Redesigning a minibinder against a ribonuclease P protein

The starting design was a helical minibinder of 94 residues, modelled with its fourth helix lying across the target and its first and third helices making contact alongside. The target was the protein component of ribonuclease P from Floricoccus, possibly a single domain of it. All structures and effects described here come from computational prediction, and real binding may differ.

Target sequence: MKKSYRIKSSQDFQRILGKKDTFANRKFVIYKDEASEKHYRVGISVGKKIGNAVTRNRVKRLVRHSLMEFSPNIENFDFLVIVRVGVEDLDFTEIKKNLKHALKHAEIYRDGDLS

Starting design: QELSEEEEKEERRRSYKFLLKELYEIEEKLFEGGDEETMEEAKEMLKEIIEVINDQFLIDFLKSIIETKDVEDFFIFILLLIDVLEDELEELDQ

Co-folded model of the target and the binder:
């Protein structure tokens, strides 16, 4: 995932958290605000409670890979993906399904227009 | 005096590792039972860290975290900084 698509500044995190535009399912919490660039930007959080470094890196990689696959369907937003306990037990297909579900409800993901 | 590019990277590595160690401890306490008292204790710890670090990016980040009033938002903010620092350290380590 390109560095320009990652949120790193405290000012941006503070703005997005403060917007309180959020959706949660059992595996993910999404925070959203209007895009600051001409493309989406994302911050990902995987806490130590998810597991050891190997486990957390696996989860982080799979979430990033999911977002890359979803990229054509992601509307221009600045958003945060907060990983909840239990994601570490999911395979890649399940992670994609649960992340897509959360992003759809947050109105960030739109299914492809086949017309 | 200007530091060499390599000396600046090493200083950042040291600062990020120092802060990460402290943030992991804060994360553990908040996970075990994060309430307002725990949050305020963590804020005092962060204020002390600000006094000893020289990295303006880290200082600004920590100040933003300290200003957070909601315990859940504070915890999320801690997690976000941890993730940013872990990514930055990986880049520094090549």
């Amino acid at each position: 995932m390109k560095k320009s698509y990652r949120i790193k500044s405290s000012q941006d995190f503070q703005r997005i958290l403060g917007k309180k535009d959020t959706f949660a399912n059992r595996k993910f919490v999404i925070y959203k605000d209007e895009a600051s660039e001409k493309h989406y930007r994302v911050g990902i959080s995987v806490g130590k409670k998810i597991g050891n470094a190997v486990t957390r890196n696996r989860v982080k990689r799979l979430v990033r890979h999911s977002l890359m696959e979803f990229s054509p369907n992601i509307e221009n937003f600045d958003f945060l993906v907060i990983v909840r306990v239990g994601v570490e037990d999911l395979d890649f297909t399940e992670i994609k399904k649960n992340l897509k579900h959360a992003l759809k409800h947050a109105e960030i993901y739109r299914d492809g227009d086949l017309s | 005096q200007e530091l060499s590019e390599e000396e600046e990277k090493e200083e950042r590595r040291r600062s990020y590792k120092f802060l990460l160690k402290e943030l992991y401890e804060i994360e553990e306490k908040l996970f075990e039972g994060g309430d307002e008292e725990t949050m305020e204790e963590a804020k005092e710890m962060l204020k002390e860290i600000i006094e000893v670090i020289n990295d303006q990016f880290l200082i600004d980040f920590l100040k933003s975290i300290i200003e957070t009033k909601d315990v859940e938002d504070f915890f999320i903010f801690i997690l976000l900084l941890i993730d940013v620092l872990e990514d930055e350290l990986e880049e520094l380590d090549q």

The binder's Phe61, Ile76, Phe77, Leu80 and Val84 covered a patch around the target's Phe13 and Leu17. Its acidic residues Asp83, Glu86, Asp87, Glu88 and Glu91 met the target's lysines and arginines, while its first helix reached the target's Lys48 and Lys49. Each variant was made from the working design, the best one at that point, and compared with it.

The first variant was Y24W/F61E. The binder's Tyr24 had rested against the target's Lys48, and Phe61 against the target's Ser10 and Phe13. The pair was predicted to destabilize the complex severely. No reliable binding mode emerged, and although a charge beside Phe13 may have been costly, the larger ring at 24 could also have been responsible.

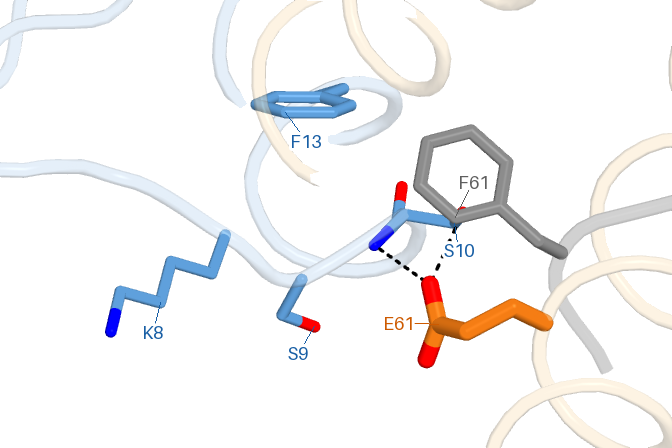
F61E near the target's Lys8, Ser9, Ser10 and Phe13, with the old side chain in gray, the new one in orange and target residues in blue. Dashes in these pictures mark polar contacts in a single prediction; only those that persist from model to model count as bonds in the text.

In L80M/E88Q, the binder's Leu80 had touched the target's Phe13, and Glu88 had formed a salt bridge with the target's Lys8. Computed binding went down. Met80 reached further, adding the target's Gly43, Ser45, Leu80 and Ile82, but Gln88 held no lasting contact. The lost charge pair may have outweighed the extra packing.

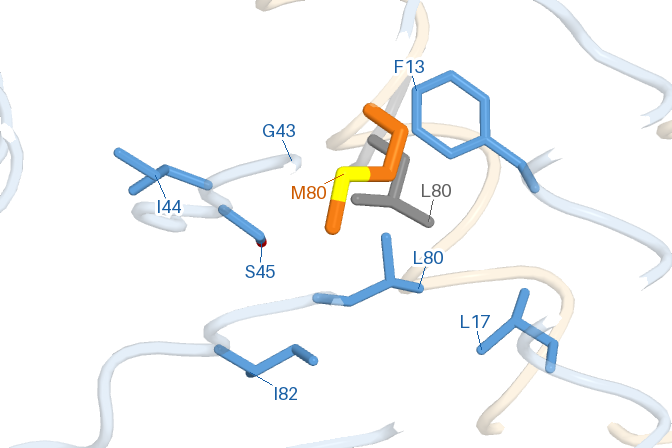
L80M with the target's Phe13, Leu17, Gly43, Ile44, Ser45, Leu80 and Ile82.

S64L/E91Q replaced a serine hydrogen-bonded to the target's Ser10 and a glutamate paired with the target's Lys3. The calculation strongly disfavored it and could not place the binder with confidence. Leucine cannot make a side-chain hydrogen bond and glutamine cannot form a salt bridge, so either loss could have mattered.

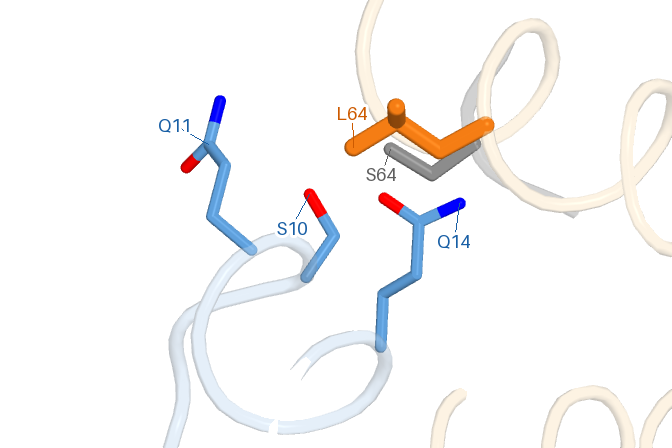
S64L beside the target's Ser10, Gln11 and Gln14.

D83P changed only the aspartate that paired with the target's Lys60. It was predicted to be highly deleterious, leaving the binder's position uncertain. Proline lacks the backbone NH that a helix needs, so it probably distorted the main binding helix.

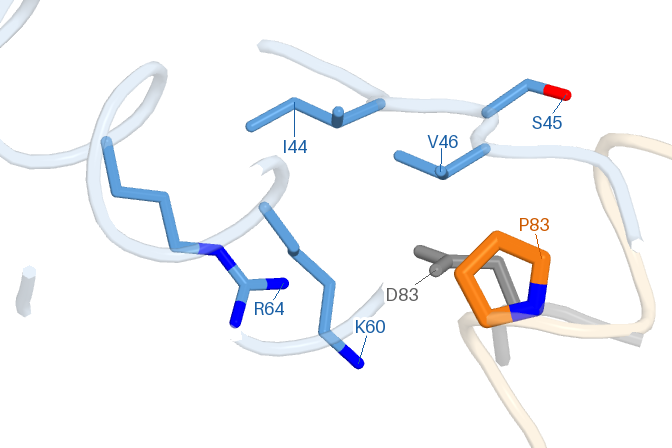
D83P with the target's Ile44, Ser45, Val46, Lys60 and Arg64.

E27Y/D83W altered the same aspartate together with Glu27, which had lain against the target's Gly47 and Lys48 and hydrogen-bonded to the Lys48 backbone. Computed binding fell sharply, and no dependable arrangement was found. One or both large rings may have crowded sites suited to smaller polar groups.

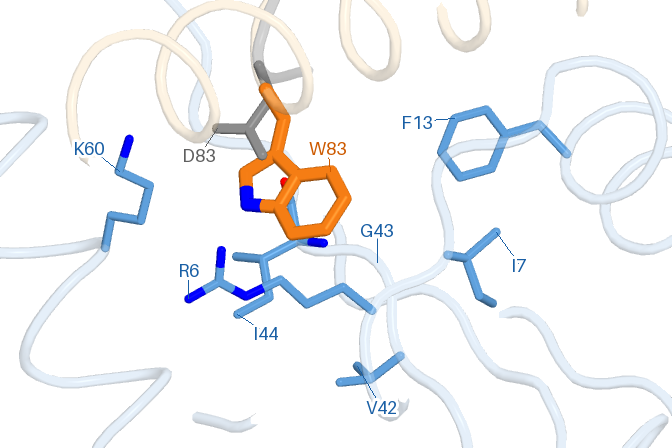
D83W with the target's Arg6, Ile7, Phe13, Val42, Gly43, Ile44 and Lys60.

F57Y/L79I involved two binder residues with only glancing contacts, Phe57 with the target's Lys8 and Leu79 with its Ser45 and Gly47. This variant was predicted to stabilize the complex and became the working design. Tyr57 hydrogen-bonded to the Lys8 backbone, and Ile79 settled against Ser45 and Gly47. Elsewhere, the binder's Asp83 gained a hydrogen bond to the backbone of the target's Val46, while Tyr24 lost touch with the target's Lys48. An added hydroxyl and a differently branched side chain seem to have firmed up loose contacts, though their shares could not be separated.

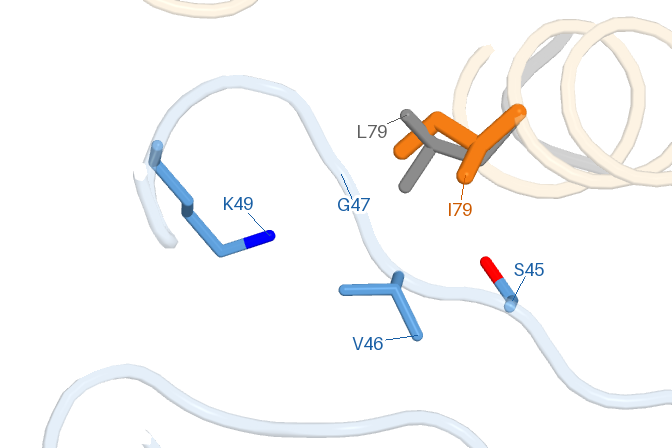
L79I next to the target's Ser45, Val46, Gly47 and Lys49.

E28Y replaced a glutamate that formed a salt bridge with the target's Lys48. The calculation disfavored the change. Tyr28 found no steady partner, so a useful charge pair had apparently been given up for nothing in return.

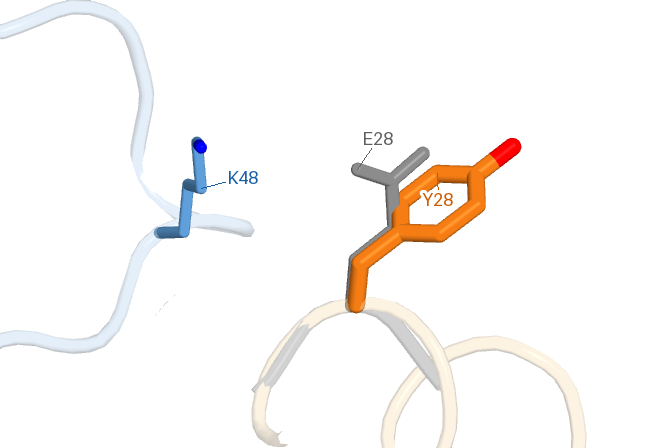
E28Y and the target's Lys48.

In L80Q/V84L, both original residues had contacted the target's Phe13, with the binder's Leu80 now also touching the target's Ser45. A large destabilization was predicted, and the model gave no trustworthy complex. A polar amide may have been unwelcome against the aromatic ring, or the larger leucine at 84 may not have fitted.

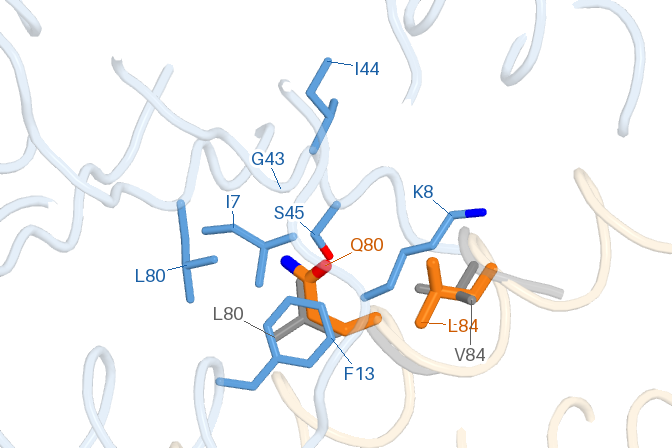
L80Q/V84L with the target's Ile7, Lys8, Phe13, Gly43, Ile44, Ser45 and Leu80.

L80Q/V84A changed the same two neighbors of the target's Phe13, this time shrinking the valine. Computed binding again dropped steeply, with the placement unresolved. The shared glutamine was the simplest explanation, although position 84 might also tolerate neither a larger nor a smaller residue.

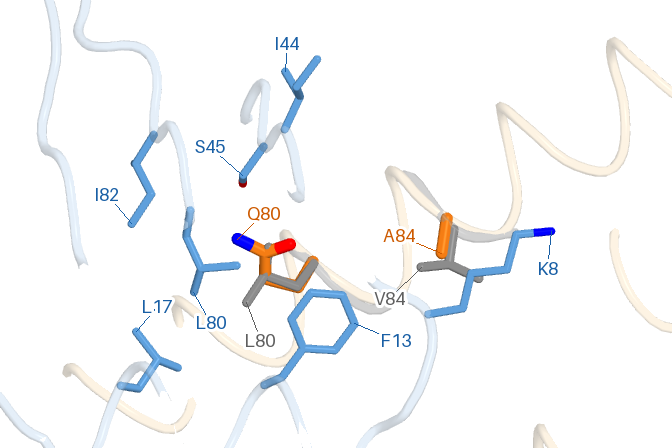
L80Q/V84A with the target's Lys8, Phe13, Leu17, Ile44, Ser45, Leu80 and Ile82.

F61L/L80F exchanged residue types between two binder sites, Phe61 against the target's Ser10 and Phe13, and Leu80 against its Phe13 and Ser45. The swap was strongly disfavored by the calculation, which produced no convincing binding mode. Both sites stayed hydrophobic, suggesting that shape mattered too, perhaps because a rigid ring fitted poorly at 80.

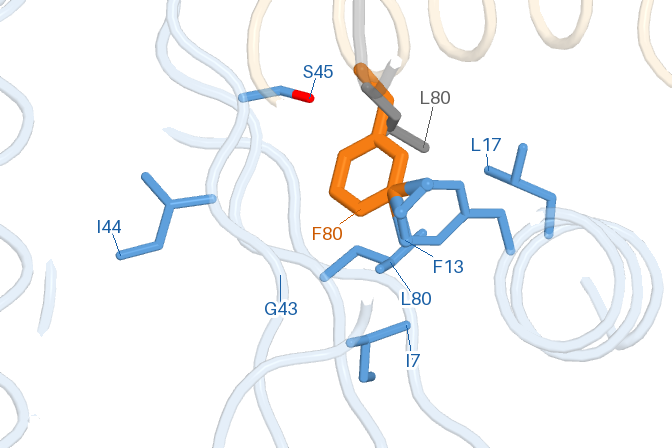
L80F with the target's Ile7, Phe13, Leu17, Gly43, Ile44, Ser45 and Leu80.

Next came F77V/D83N. The binder's Phe77 had spanned the target's Ser10, Phe13, Gln14 and Leu17, while Asp83 had touched the target's Ser45, bonded to its Val46 backbone and paired with its Lys60. The substitutions were together predicted to be beneficial and were carried forward. Val77 only grazed Gln14 and Leu17, and Asn83 kept the backbone bond and nestled against Val46 without the salt bridge. The binder's Thr68 gained a hydrogen bond to the target's Gln14 and Ile76 reached the target's Ile82, although Glu27 left the target's Gly47. Removing the ring may have let neighboring residues sit closer, and an amide can donate a hydrogen bond to a backbone carbonyl, but neither substitution was tested alone.

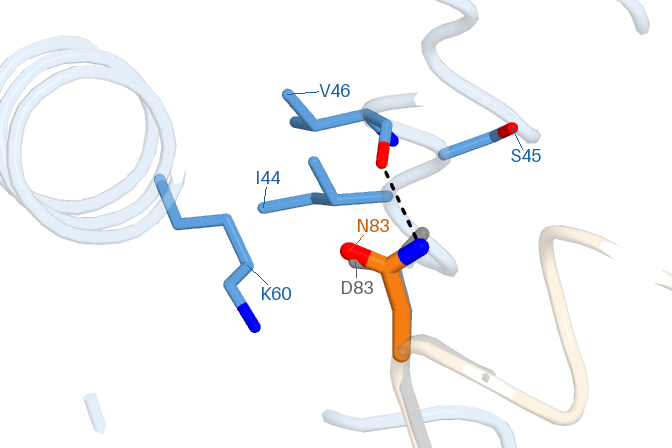
D83N with the target's Ile44, Ser45, Val46 and Lys60.

Y57F/D87E removed the hydroxyl bonded to the target's Lys8 backbone and lengthened an aspartate paired with the target's Lys60 and Arg64. Computed binding went down substantially. Phe57 merely brushed Lys8, Glu87 kept Arg64 but traded Lys60 for the target's Arg6, and the binder's Glu91 no longer lay against the target's Lys3. The missing hydrogen bond, the rearranged charge pairs or both probably accounted for the drop.

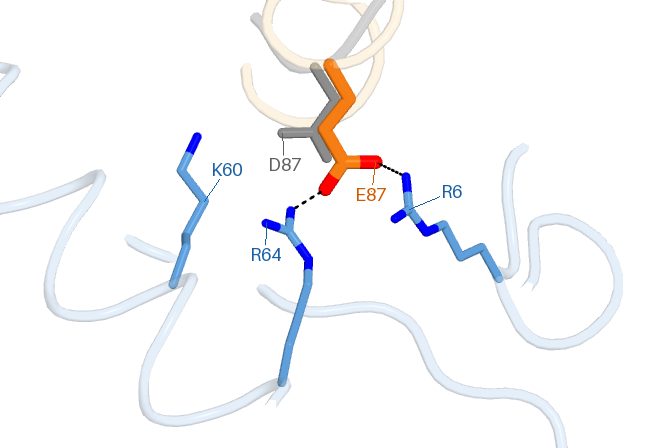
D87E with the target's Arg6, Lys60 and Arg64.

E28Q/D60Q neutralized the glutamate paired with the target's Lys48 and a binder aspartate that had no consistent target contact. The effect was predicted to be neutral, and the working design was kept. Gln28 hydrogen-bonded to Lys48 and lay against it, while Gln60 remained unengaged. Unlike tyrosine, glutamine preserved a polar link, which seemed able to stand in for the salt bridge.

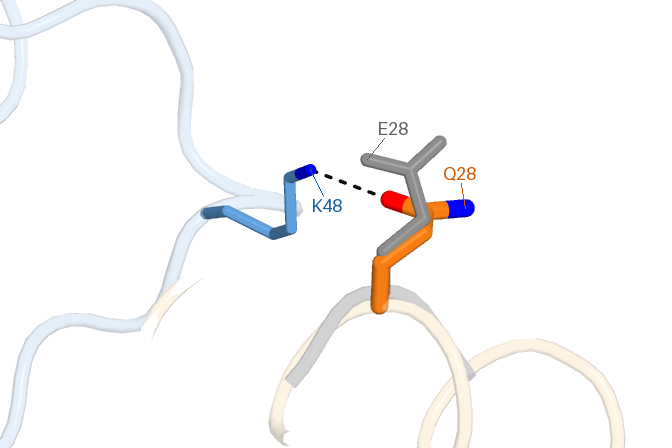
E28Q and the target's Lys48.

In V77H/V84D, the binder's Val77 had lightly touched the target's Gln14 and Leu17, and Val84 had sat against the target's Lys8 and Phe13. This variant was predicted to destabilize the complex greatly, and its binding geometry was left in doubt. Burying a carboxylate against Phe13 was a plausible cause, though histidine may have contributed.

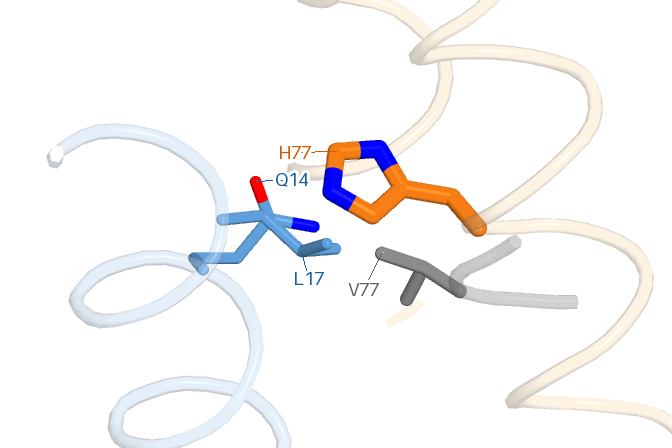
V77H beside the target's Gln14 and Leu17.

F61N replaced the ring that by then covered the target's Ser9, Ser10 and Phe13. The calculation favored it, and it entered the working design. Asn61 lay against Ser10 and hydrogen-bonded to both its side chain and its backbone. The binder's Ser64 also bonded to the target's Gln14, Ile65 met Ser10, and Val77 reached Phe13. A small neutral amide apparently suited this polar spot and let its neighbors close in. Glutamate and leucine, each tried earlier with another substitution, could not have donated such side-chain hydrogen bonds.

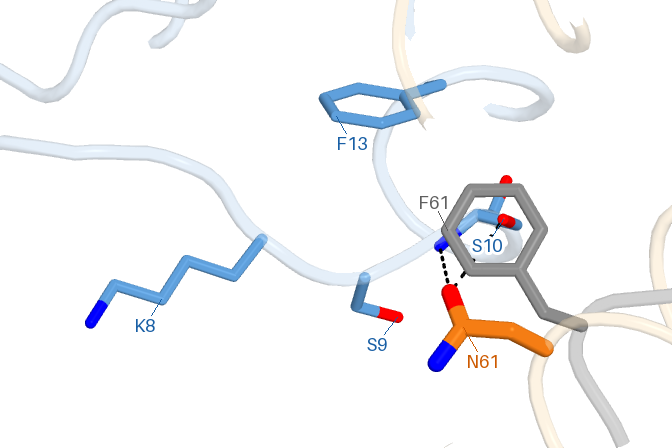
F61N with the target's Lys8, Ser9, Ser10 and Phe13.

F31N/L81F changed Phe31, which leaned on the target's Lys49, and Leu81, which skimmed the target's Ser10 and Phe13. Computed binding went up, and both substitutions were adopted. Asn31 still touched Lys49, and Phe81 made only faint contact with the target's Lys8, Ser10 and Phe13. The binder's Tyr24 returned to the target's Lys48 as Glu28 lost its salt bridge there. These contacts did not clearly explain the gain.

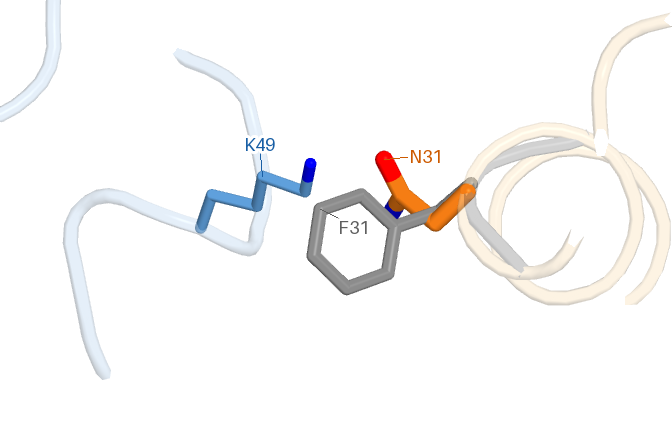
F31N and the target's Lys49.

In L80N/D87W, the binder's Leu80 had been seated among the target's Phe13, Gly43, Ile44, Ser45 and Leu80, and Asp87 had paired with the target's Lys60 and Arg64. The variant was predicted to be strongly deleterious. Asn80 retained only Phe13, and Trp87 lay against the target's Met1, Arg6 and Arg64 with no charge to offer. The binder's Glu88 gained a salt bridge to Arg6, but Glu86 lost its own to the target's Arg56. Reduced packing and lost charge pairs probably both contributed.

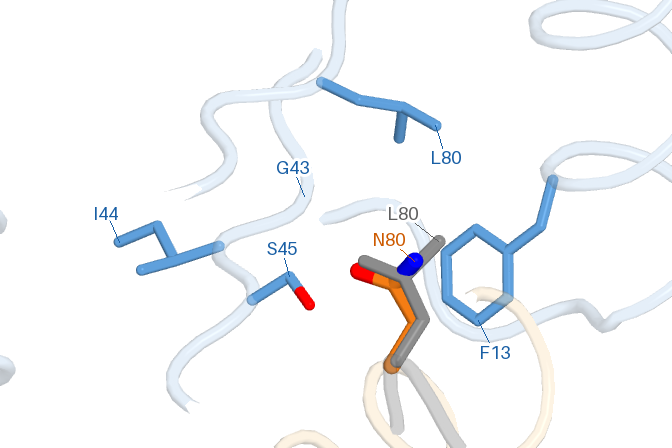
L80N with the target's Phe13, Gly43, Ile44, Ser45 and Leu80.

The best design overall carried F31N/F57Y/F61N/F77V/L79I/D83N/L81F. Its interface was modelled with confidence, and its computed binding was far better than that of the starting design.

Final design: QELSEEEEKEERRRSYKFLLKELYEIEEKLNEGGDEETMEEAKEMLKEIIEVINDQYLIDNLKSIIETKDVEDFFIVIILFINVLEDELEELDQ

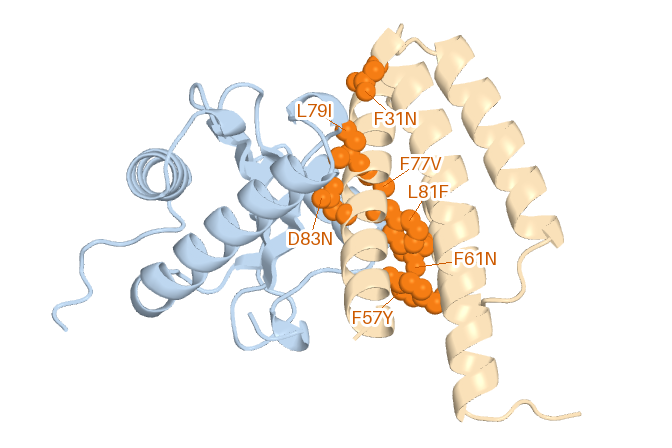
The whole final complex, with the target in pale blue, the binder in pale orange and the side chains that differ from the start as orange spheres.

Against this target, the predictions favored a compact aliphatic center on the binder's fourth helix. Val77, Leu80 and Val84 covered the target's Phe13, Ile76 met its Leu17 and Ile82, and Ile79 met its Ser45 and Gly47. Around this center they favored neutral hydrogen-bonding side chains: Tyr57 for the target's Lys8 backbone, Asn61 for its Ser10, Ser64 and Thr68 for its Gln14, and Asn83 for its Val46 backbone. The binder's Asp73, Glu86, Asp87, Glu88 and Glu91 supplied negative charge for the target's basic residues, while Tyr24, Glu27 and Asn31 held its Lys48 and Lys49.

The predictions argued against proline within the main helix, tyrosine at binder position 28, polar residues at 80 or 84, bulky rings at 80, 83 or 87, and changes to the acids at 87, 88 and 91. Only the first two were tested in isolation, so the others were less certain. More contact was not always favored, since large aromatic side chains at 31, 61 and 77 all gave way to smaller ones in variants with better computed binding.